Biochemist: The target is ribosome hibernation promoting factor from Planctomycetota, with this sequence: MQLNMTGRHIDISDAMRDYSQGKVDKLARYYDRITSVDVICEQEASRYRVEMVVRADHKHTFVAHVDASEFYEAVDLLVDKMGRQLTDHKDKVRNRKHSKTGLRMPEAE

The starting nanobody, numbered sequentially along its chain, is: QVQLQESGGGLVQAGGSLRLSCAVSGITLSDYVMYWYRQAPGKQRELVAIIYLSGVTDYADSAKGRFTISRDNTKNTVYLQMDNLKPEDTAVYYCNAERFRRNYWGQGTQVTVSS

The two are predicted to dock like this:
Amino acid sequence: MQLNMTGRHIDISDAMRDYSQGKVDKLARYYDRITSVDVICEQEASRYRVEMVVRADHKHTFVAHVDASEFYEAVDLLVDKMGRQLTDHKDKVRNRKHSKTGLRMPEAE
Amino acid sequence: QVQLQESGGGLVQAGGSLRLSCAVSGITLSDYVMYWYRQAPGKQRELVAIIYLSGVTDYADSAKGRFTISRDNTKNTVYLQMDNLKPEDTAVYYCNAERFRRNYWGQGTQVTVSS
């Protein structure tokens, strides 16, 4: 699966890239029509923000971000969060009538 | 010091359009995830639109297809273009800048949509 990683004020090591590639490859288990994944990483002191954009067939785009105190934790949480979005989308494609939520609301505080 | 100043609100008839602006000072806009929220009387504040670090946008279901969030890094300003307005869009609209649990809010701008 094609993964492009960009660092903002942080260098992306080979270890970080390899770990992220392995986790991103698991997204195909949730939805097999993914065409590309872009990840932006930002660090400030001991905090990391990771943002993921998943592009799929029919111009579908999914976006999520998470913050964590460690890079690898941030990637784990982000893949889980994205997996839920992809699962919800797959359920809609299977003609299911019930949608859990239509909104993605970040915690304000 | 960080300041977010919303403008562009007002009274508009249903079916009309408004463009809200959020002028930002004291931070670099592109380093923050930017949000528009709204709060109607007696209701909880609700998310309307997001523009992520990548520039990708997302919207609440109530706003999809009618509202467009954008940003101009040269002017350090975020916009919300609101088209086909409905009475249920009546609310105070707030912009919010977020980075690593730092949250900055504007004071809001009133949008009133008459039938």
């Amino acid at each position: 699966m094609q993964l492009n990683m960009t660092g903002r004020h942080i260098d992306i090591s080979d270890a970080m890239r390899d770990y992220s590639q392995g986790k991103v490859d698991k997204l195909a288990r949730y939805y097999d029509r993914i065409t590309s994944v872009d990840v932006i990483c930002e660090q400030e002191a001991s905090r990391y923000r990771v943002e993921m954009v998943v592009r799929a067939d029919h111009k579908h785009t999914f976006v999520a971000h998470v913050d964590a105190s460690e890079f690898y934790e941030a990637v784990d949480l982000l893949v889980d969060k994205m997996g839920r979005q992809l699962t919800d989308h797959k359920d809609k494609v299977r003609n299911r009538k019930h949608s859990k939520t239509g909104l993605r609301m970040p915690e304000a505080e | 010091q960080v300041q977010l100043q919303e403008s562009g609100g007002g009274l508009v008839q249903a079916g009309g359009s408004l463009r809200l602006s959020c002028a930002v000072s004291g931070i670099t806009l592109s380093d923050y995830v930017m949000y528009w929220y709204r709060q109607a009387p007696g209701k909880q504040r609700e998310l309307v639109a997001i523009i992520y670090l990548s520039g990708v946008t997302d919207y609440a279901d109530s706003a999809k297809g009618r509202f467009t969030i954008s940003r101009d890094n040269t002017k350090n300003t975020v916009y919300l273009q609101m088209d086909n307005l409905k009475p249920e869009d009546t609310a105070v609209y707030y912009c919010n800048a977020e980075r690593f649990r730092r949250n900055y809010w504007g004071q809001g701008t009133q949008v009133t949509v008459s039938s």

Structural biologist: All the structures and binding effects here come from computation rather than measurement.

Biochemist: What does Ser54Tyr do in the nanobody's CDR2?

Structural biologist: It is predicted to destabilize the complex severely. Ser54 hydrogen-bonds to the target's Glu51 through both side chain and backbone, whereas the tyrosine variant finds no reliable binding arrangement. The ring may fit poorly against this strand. Serine stays.

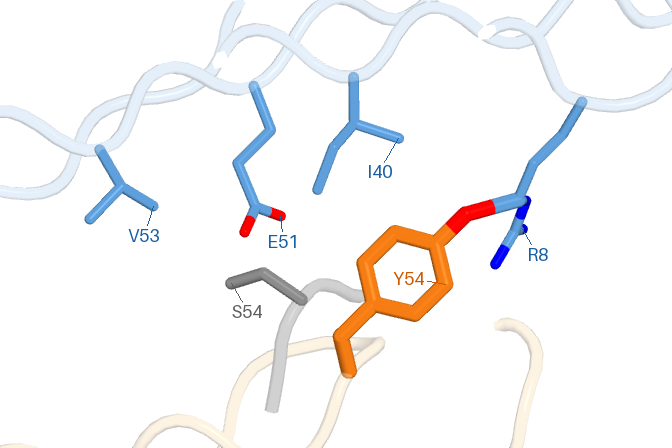
Ser54Tyr near Arg8, Ile40, Glu51 and Val53, with the old side chain gray, the new one orange and target residues blue. Each close-up shows one of several predicted models, with close polar atoms joined by dashes; the discussion ignores those that don't recur across predictions.

Biochemist: And Val56Tyr, further along CDR2?

Structural biologist: This is predicted to be harmful, so valine remains. Val56 rests on the target's Val53 and Val63. Tyrosine keeps both, reaches Thr61 and hydrogen-bonds to Arg55, but the binder's Tyr52 loses its packing on target His65. Extra reach apparently doesn't ensure a better fit.

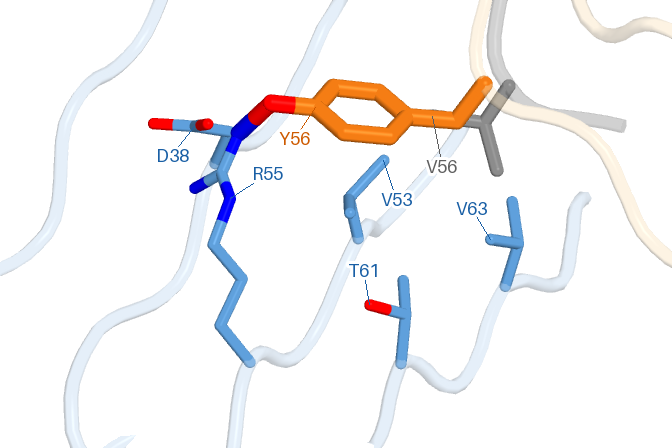
Val56Tyr with target Val53, Arg55, Thr61 and Val63.

Biochemist: How does Leu53Met fare in the same loop?

Structural biologist: It is predicted to be very harmful and is dropped. Leu53 makes a backbone hydrogen bond to target Glu51, and with methionine no convincing complex emerges. Methionine could make the same bond, so the contacts leave this unexplained.

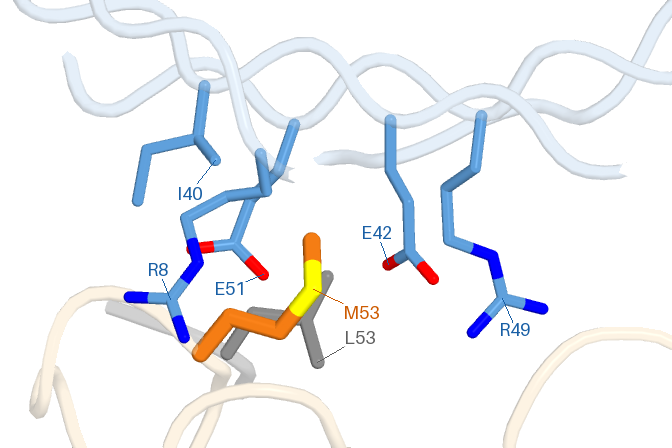
Leu53Met beside target Arg8, Ile40, Glu42 and Glu51.

Biochemist: What about Ser54Val/Arg101Leu, spanning CDR2 and CDR3?

Structural biologist: The pair is predicted to destabilize the complex greatly, leaving its geometry uncertain. Valine removes the hydroxyl that bonds to target Glu51, and leucine replaces an arginine lying against target Arg47. Either could be responsible, and neither is kept.

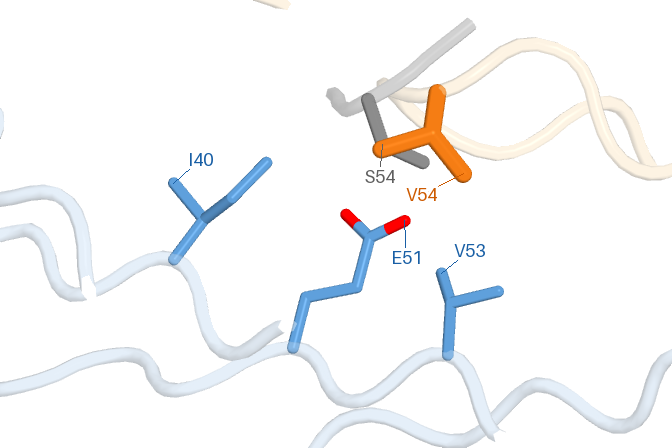
Ser54Val with target Ile40, Glu51 and Val53.

Biochemist: What happens with Tyr59Gln in CDR2?

Structural biologist: That is predicted to be helpful, and it becomes the current lead. Tyr59 has no lasting contact with the target, while glutamine just grazes Leu103 in a target loop. So faint a touch hardly explains the gain.

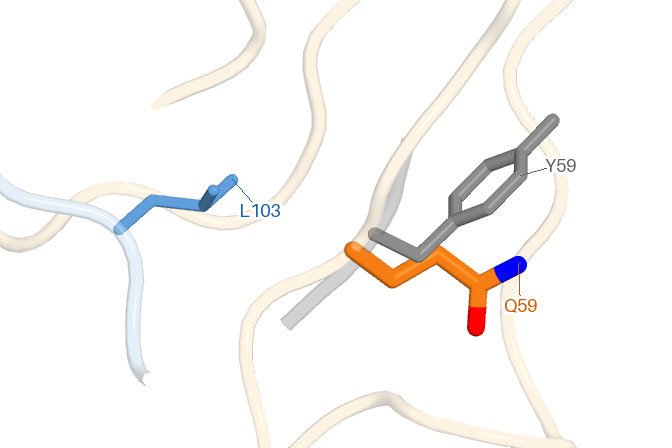
Tyr59Gln and target Leu103.

Biochemist: And Val33Ile in CDR1?

Structural biologist: Against the current lead, it is predicted to be harmful and is set aside. Both side chains sit on target His65. In CDR3, Arg99 gains a salt bridge to target Glu44, but Phe100 loses contact with target Gln43. The added methyl group may subtly alter how the loops settle.

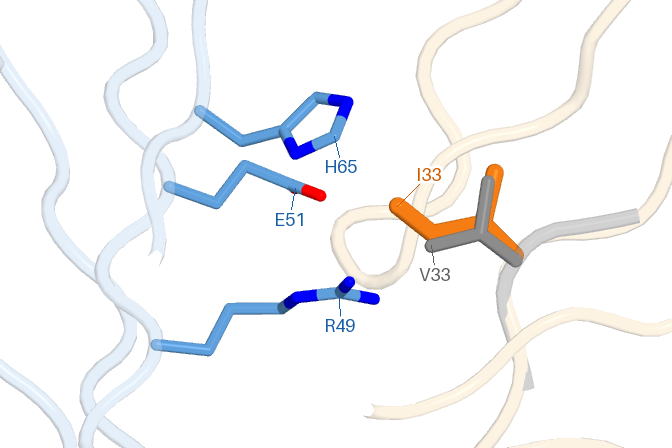
Val33Ile among target Arg49, Glu51 and His65.

Biochemist: What does Tyr52Asp do in CDR2?

Structural biologist: It is predicted to destabilize the complex sharply, with no dependable placement of the binder. Tyr52 spreads across the target's Glu51, Val63 and His65. Aspartate probably sacrifices that broad packing while bringing a negative charge near Glu51. Tyrosine stays.

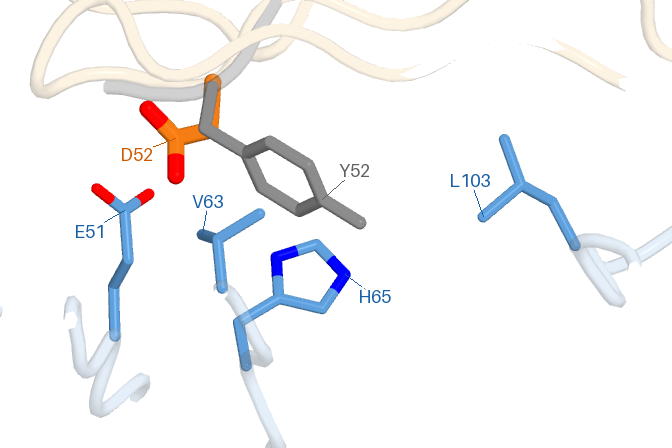
Tyr52Asp, overlaid on the earlier design's pose, with target Glu51, Val63, His65 and Leu103.

Biochemist: How about Val33Lys?

Structural biologist: Lysine is predicted to be very harmful and is discarded. Valine's contact with target His65 gives way to an unresolved complex. A long, charged side chain may be hard to accommodate where a compact hydrophobic one sits.

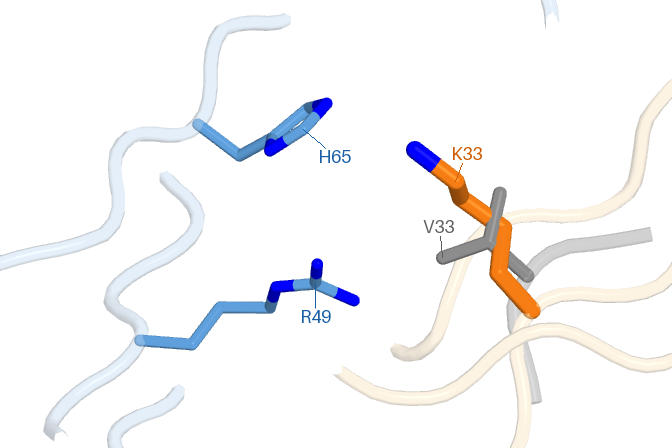
Val33Lys near target Arg49 and His65.

Biochemist: What comes of Asp31Tyr, also in CDR1?

Structural biologist: It is predicted to destabilize the complex, so aspartate stays. In the current lead, Asp31 forms a salt bridge with target Arg8. Tyrosine instead packs against and hydrogen-bonds to target His9, apparently a poor trade. The binder's Phe100 and Arg101 also lose their packing on Gln43 and Arg47, respectively.

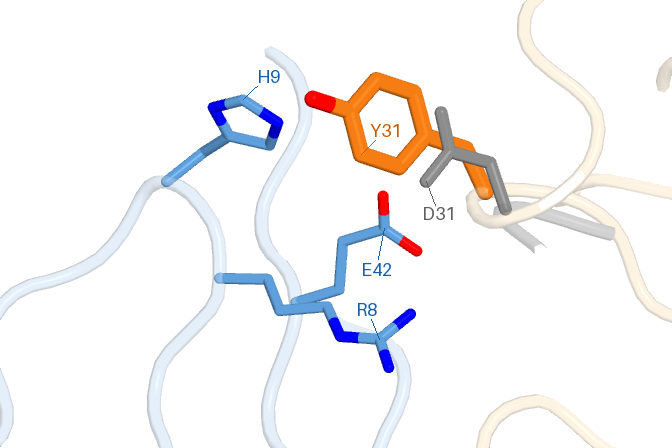
Asp31Tyr with target Arg8, His9 and Glu42.

Biochemist: And Asp31Asn/Asp58Leu?

Structural biologist: Together they are predicted to be severely harmful, yielding no trustworthy structure. Asparagine removes the charge that pairs with target Arg8, while leucine replaces a CDR2 aspartate resting on target Leu103. This round can't separate their effects, and both are dropped.

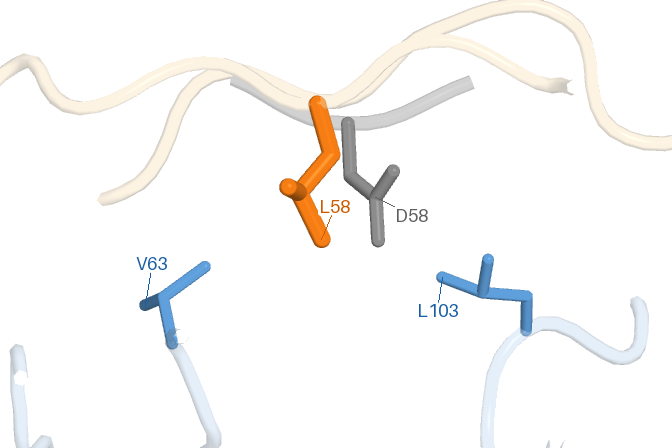
Asp58Leu beside target Val63 and Leu103.

Biochemist: What about Asp31Glu/Leu53Tyr?

Structural biologist: This pair is predicted to be harmless but no improvement, so the current lead stands. Glu31 trades the salt bridge to target Arg8 for a backbone hydrogen bond, and the binder's Ser30 loses its own bond to Arg8. Tyr53 preserves the backbone bond to target Glu51, packs against Arg8, Glu42, Arg49 and Glu51, and hydrogen-bonds to Glu42. Gains and losses may cancel, but position 53 evidently has room for a ring.

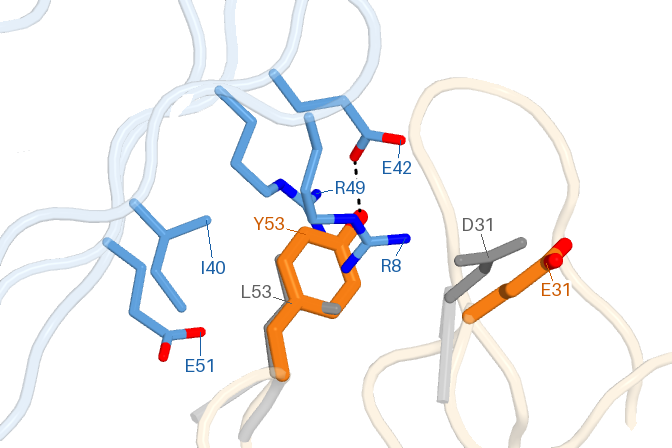
Leu53Tyr and Asp31Glu with target Arg8, Glu42, Arg49 and Glu51.

Biochemist: How does Ser54Asp/Arg99Thr compare?

Structural biologist: It is predicted to destabilize the complex badly, and no clear binding mode remains. Aspartate puts a negative charge where serine bonds to target Glu51, and threonine cannot form Arg99's salt bridge with target Glu42. Either could hurt, and neither carries forward.

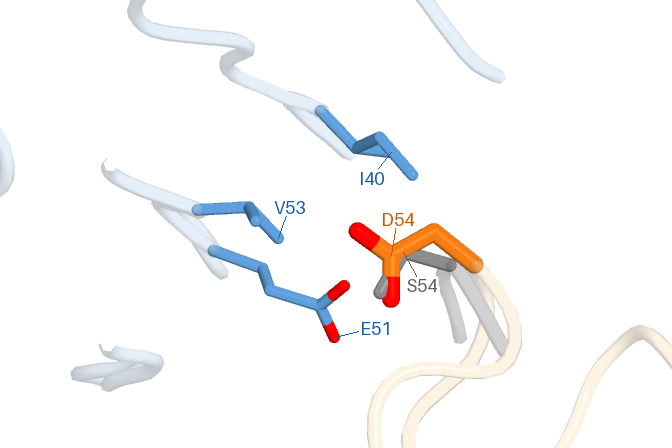
Ser54Asp, overlaid on the earlier design's pose, with target Ile40, Glu51 and Val53.

Biochemist: And Leu53Pro/Gln59Tyr?

Structural biologist: The combination is predicted to be very harmful and is left behind, with the binder's position undefined. Proline restricts the backbone and lacks an amide hydrogen, which could disrupt Leu53's bond to target Glu51. Tyr59 replaces the glutamine brushing target Leu103, but the starting design accommodates it, so proline is the likelier cause, though it isn't tested alone.

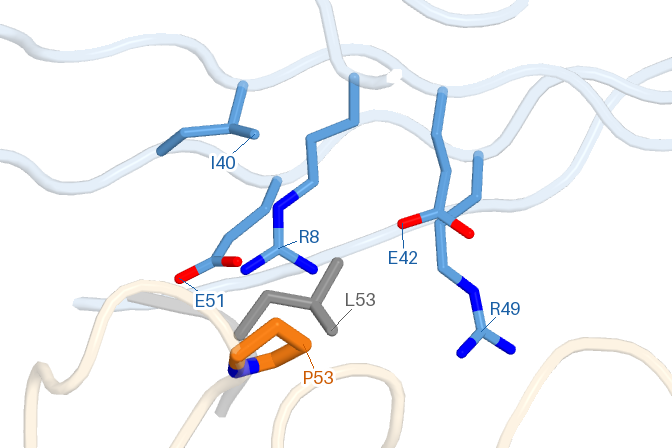
Leu53Pro near target Ile40, Glu42, Arg49 and Glu51.

Biochemist: What does Val33Glu do?

Structural biologist: Like lysine, it is predicted to destabilize the complex heavily, with no credible arrangement replacing valine's packing on target His65. Since both charges fare badly, this spot probably needs a nonpolar side chain. Valine stays.

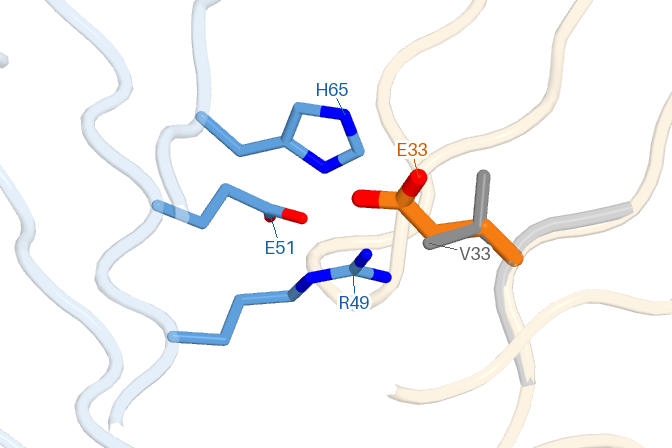
Val33Glu, overlaid on the earlier design's pose, with target Arg49, Glu51 and His65.

Biochemist: How about Val56Phe?

Structural biologist: Phenylalanine is predicted to be harmful and isn't adopted. It keeps target Val53 and reaches Arg55 and Thr61, but gives up valine's contact with Val63. Taken with tyrosine, that suggests this patch suits a small hydrophobic group better than a ring.

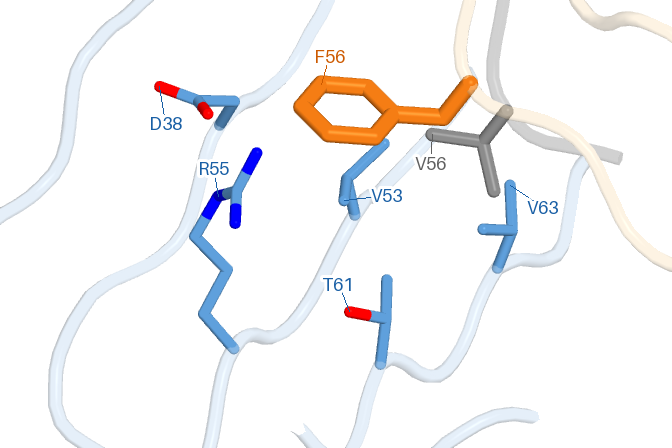
Val56Phe with target Val53, Arg55, Thr61 and Val63.

Biochemist: What happens with Arg101Gly in CDR3?

Structural biologist: It is predicted to stabilize the complex, giving a new current lead. Arg101 lies against target Arg47, pressing positive charges together, whereas glycine only skims Arg49 and Asp67. The binder also shifts: its Leu53 gains a backbone hydrogen bond to Arg8, while Asp31 loses its salt bridge and framework Leu47 leaves target Met105. Relief of repulsion may explain the gain, as may a more flexible loop.

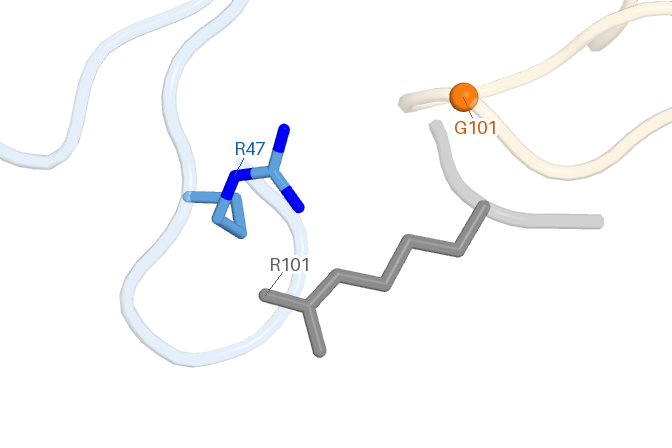
Arg101Gly and target Arg47.

Biochemist: And Val33Ile/Ser54Leu?

Structural biologist: This pair is predicted to be helpful, and both edits join the current lead. Ile33 still rests on target His65. Leu54 gives up serine's side-chain hydrogen bond to Glu51 but keeps the backbone one, and packs against the target's Asp38, Val39, Ile40 and Val53. The binder's Asp31 regains its salt bridge to Arg8, while Leu53 loses its bond to Arg8 and settles against Glu42.

Leucine may fill this largely hydrophobic patch in a way that bulky tyrosine, beta-branched valine and charged aspartate cannot. Val33Ile alone is predicted to be harmful in an earlier background, but Ser54Leu is never isolated, so the credit belongs to the pair.

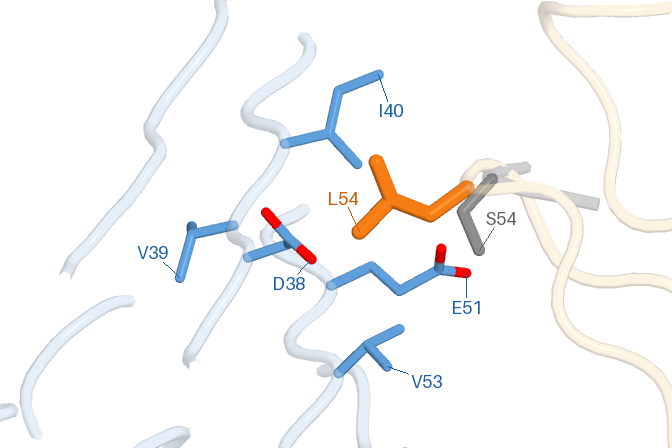
Ser54Leu with target Asp38, Val39, Ile40, Glu51 and Val53.

Biochemist: Which design comes out best overall?

Structural biologist: The one carrying Val33Ile/Ser54Leu/Tyr59Gln/Arg101Gly, predicted to form a far more stable complex than the start, with a confidently modelled interface: QVQLQESGGGLVQAGGSLRLSCAVSGITLSDYIMYWYRQAPGKQRELVAIIYLLGVTDQADSAKGRFTISRDNTKNTVYLQMDNLKPEDTAVYYCNAERFGRNYWGQGTQVTVSS

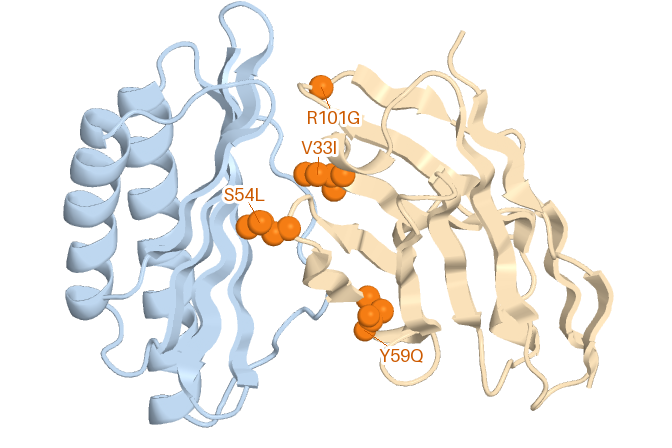
The whole final complex, with the target pale blue, the binder pale orange and side chains that differ from the start as orange spheres.

Biochemist: So what does this target want from a binder?

Structural biologist: The predictions favor hydrophobic packing across its strands, flanked by complementary charges. In the binder's CDR2, that means aromatic Tyr52 over Glu51, Val63 and His65, backbone hydrogen bonds from positions 53 and 54 to Glu51, leucine at 54 against Ile40 and Val53, and a compact valine at 56. Position 33 needs an aliphatic side chain on His65, with isoleucine favored only alongside Leu54.

Around that core, the binder's Asp31 pairs with target Arg8, Glu98 with Arg49, Arg99 with Glu42 and Glu44, and Arg102 with Glu44. Its Phe100 lies across Glu44, Arg47, Tyr48, Arg49 and Asp67, while Tyr35, Leu47, Ile50 and Asp58 meet the target loop bearing Leu103, Met105 and Pro106. Many of these binder positions are never varied, so their importance is inferred from contacts. Glutamine is favored over tyrosine at 59, and glycine over arginine at 101, near the target's Arg47.

The predictions argue against either charge at binder position 33, aspartate at 52, methionine and probably proline at 53, tyrosine at 31 or 54, and aromatic rings at 56.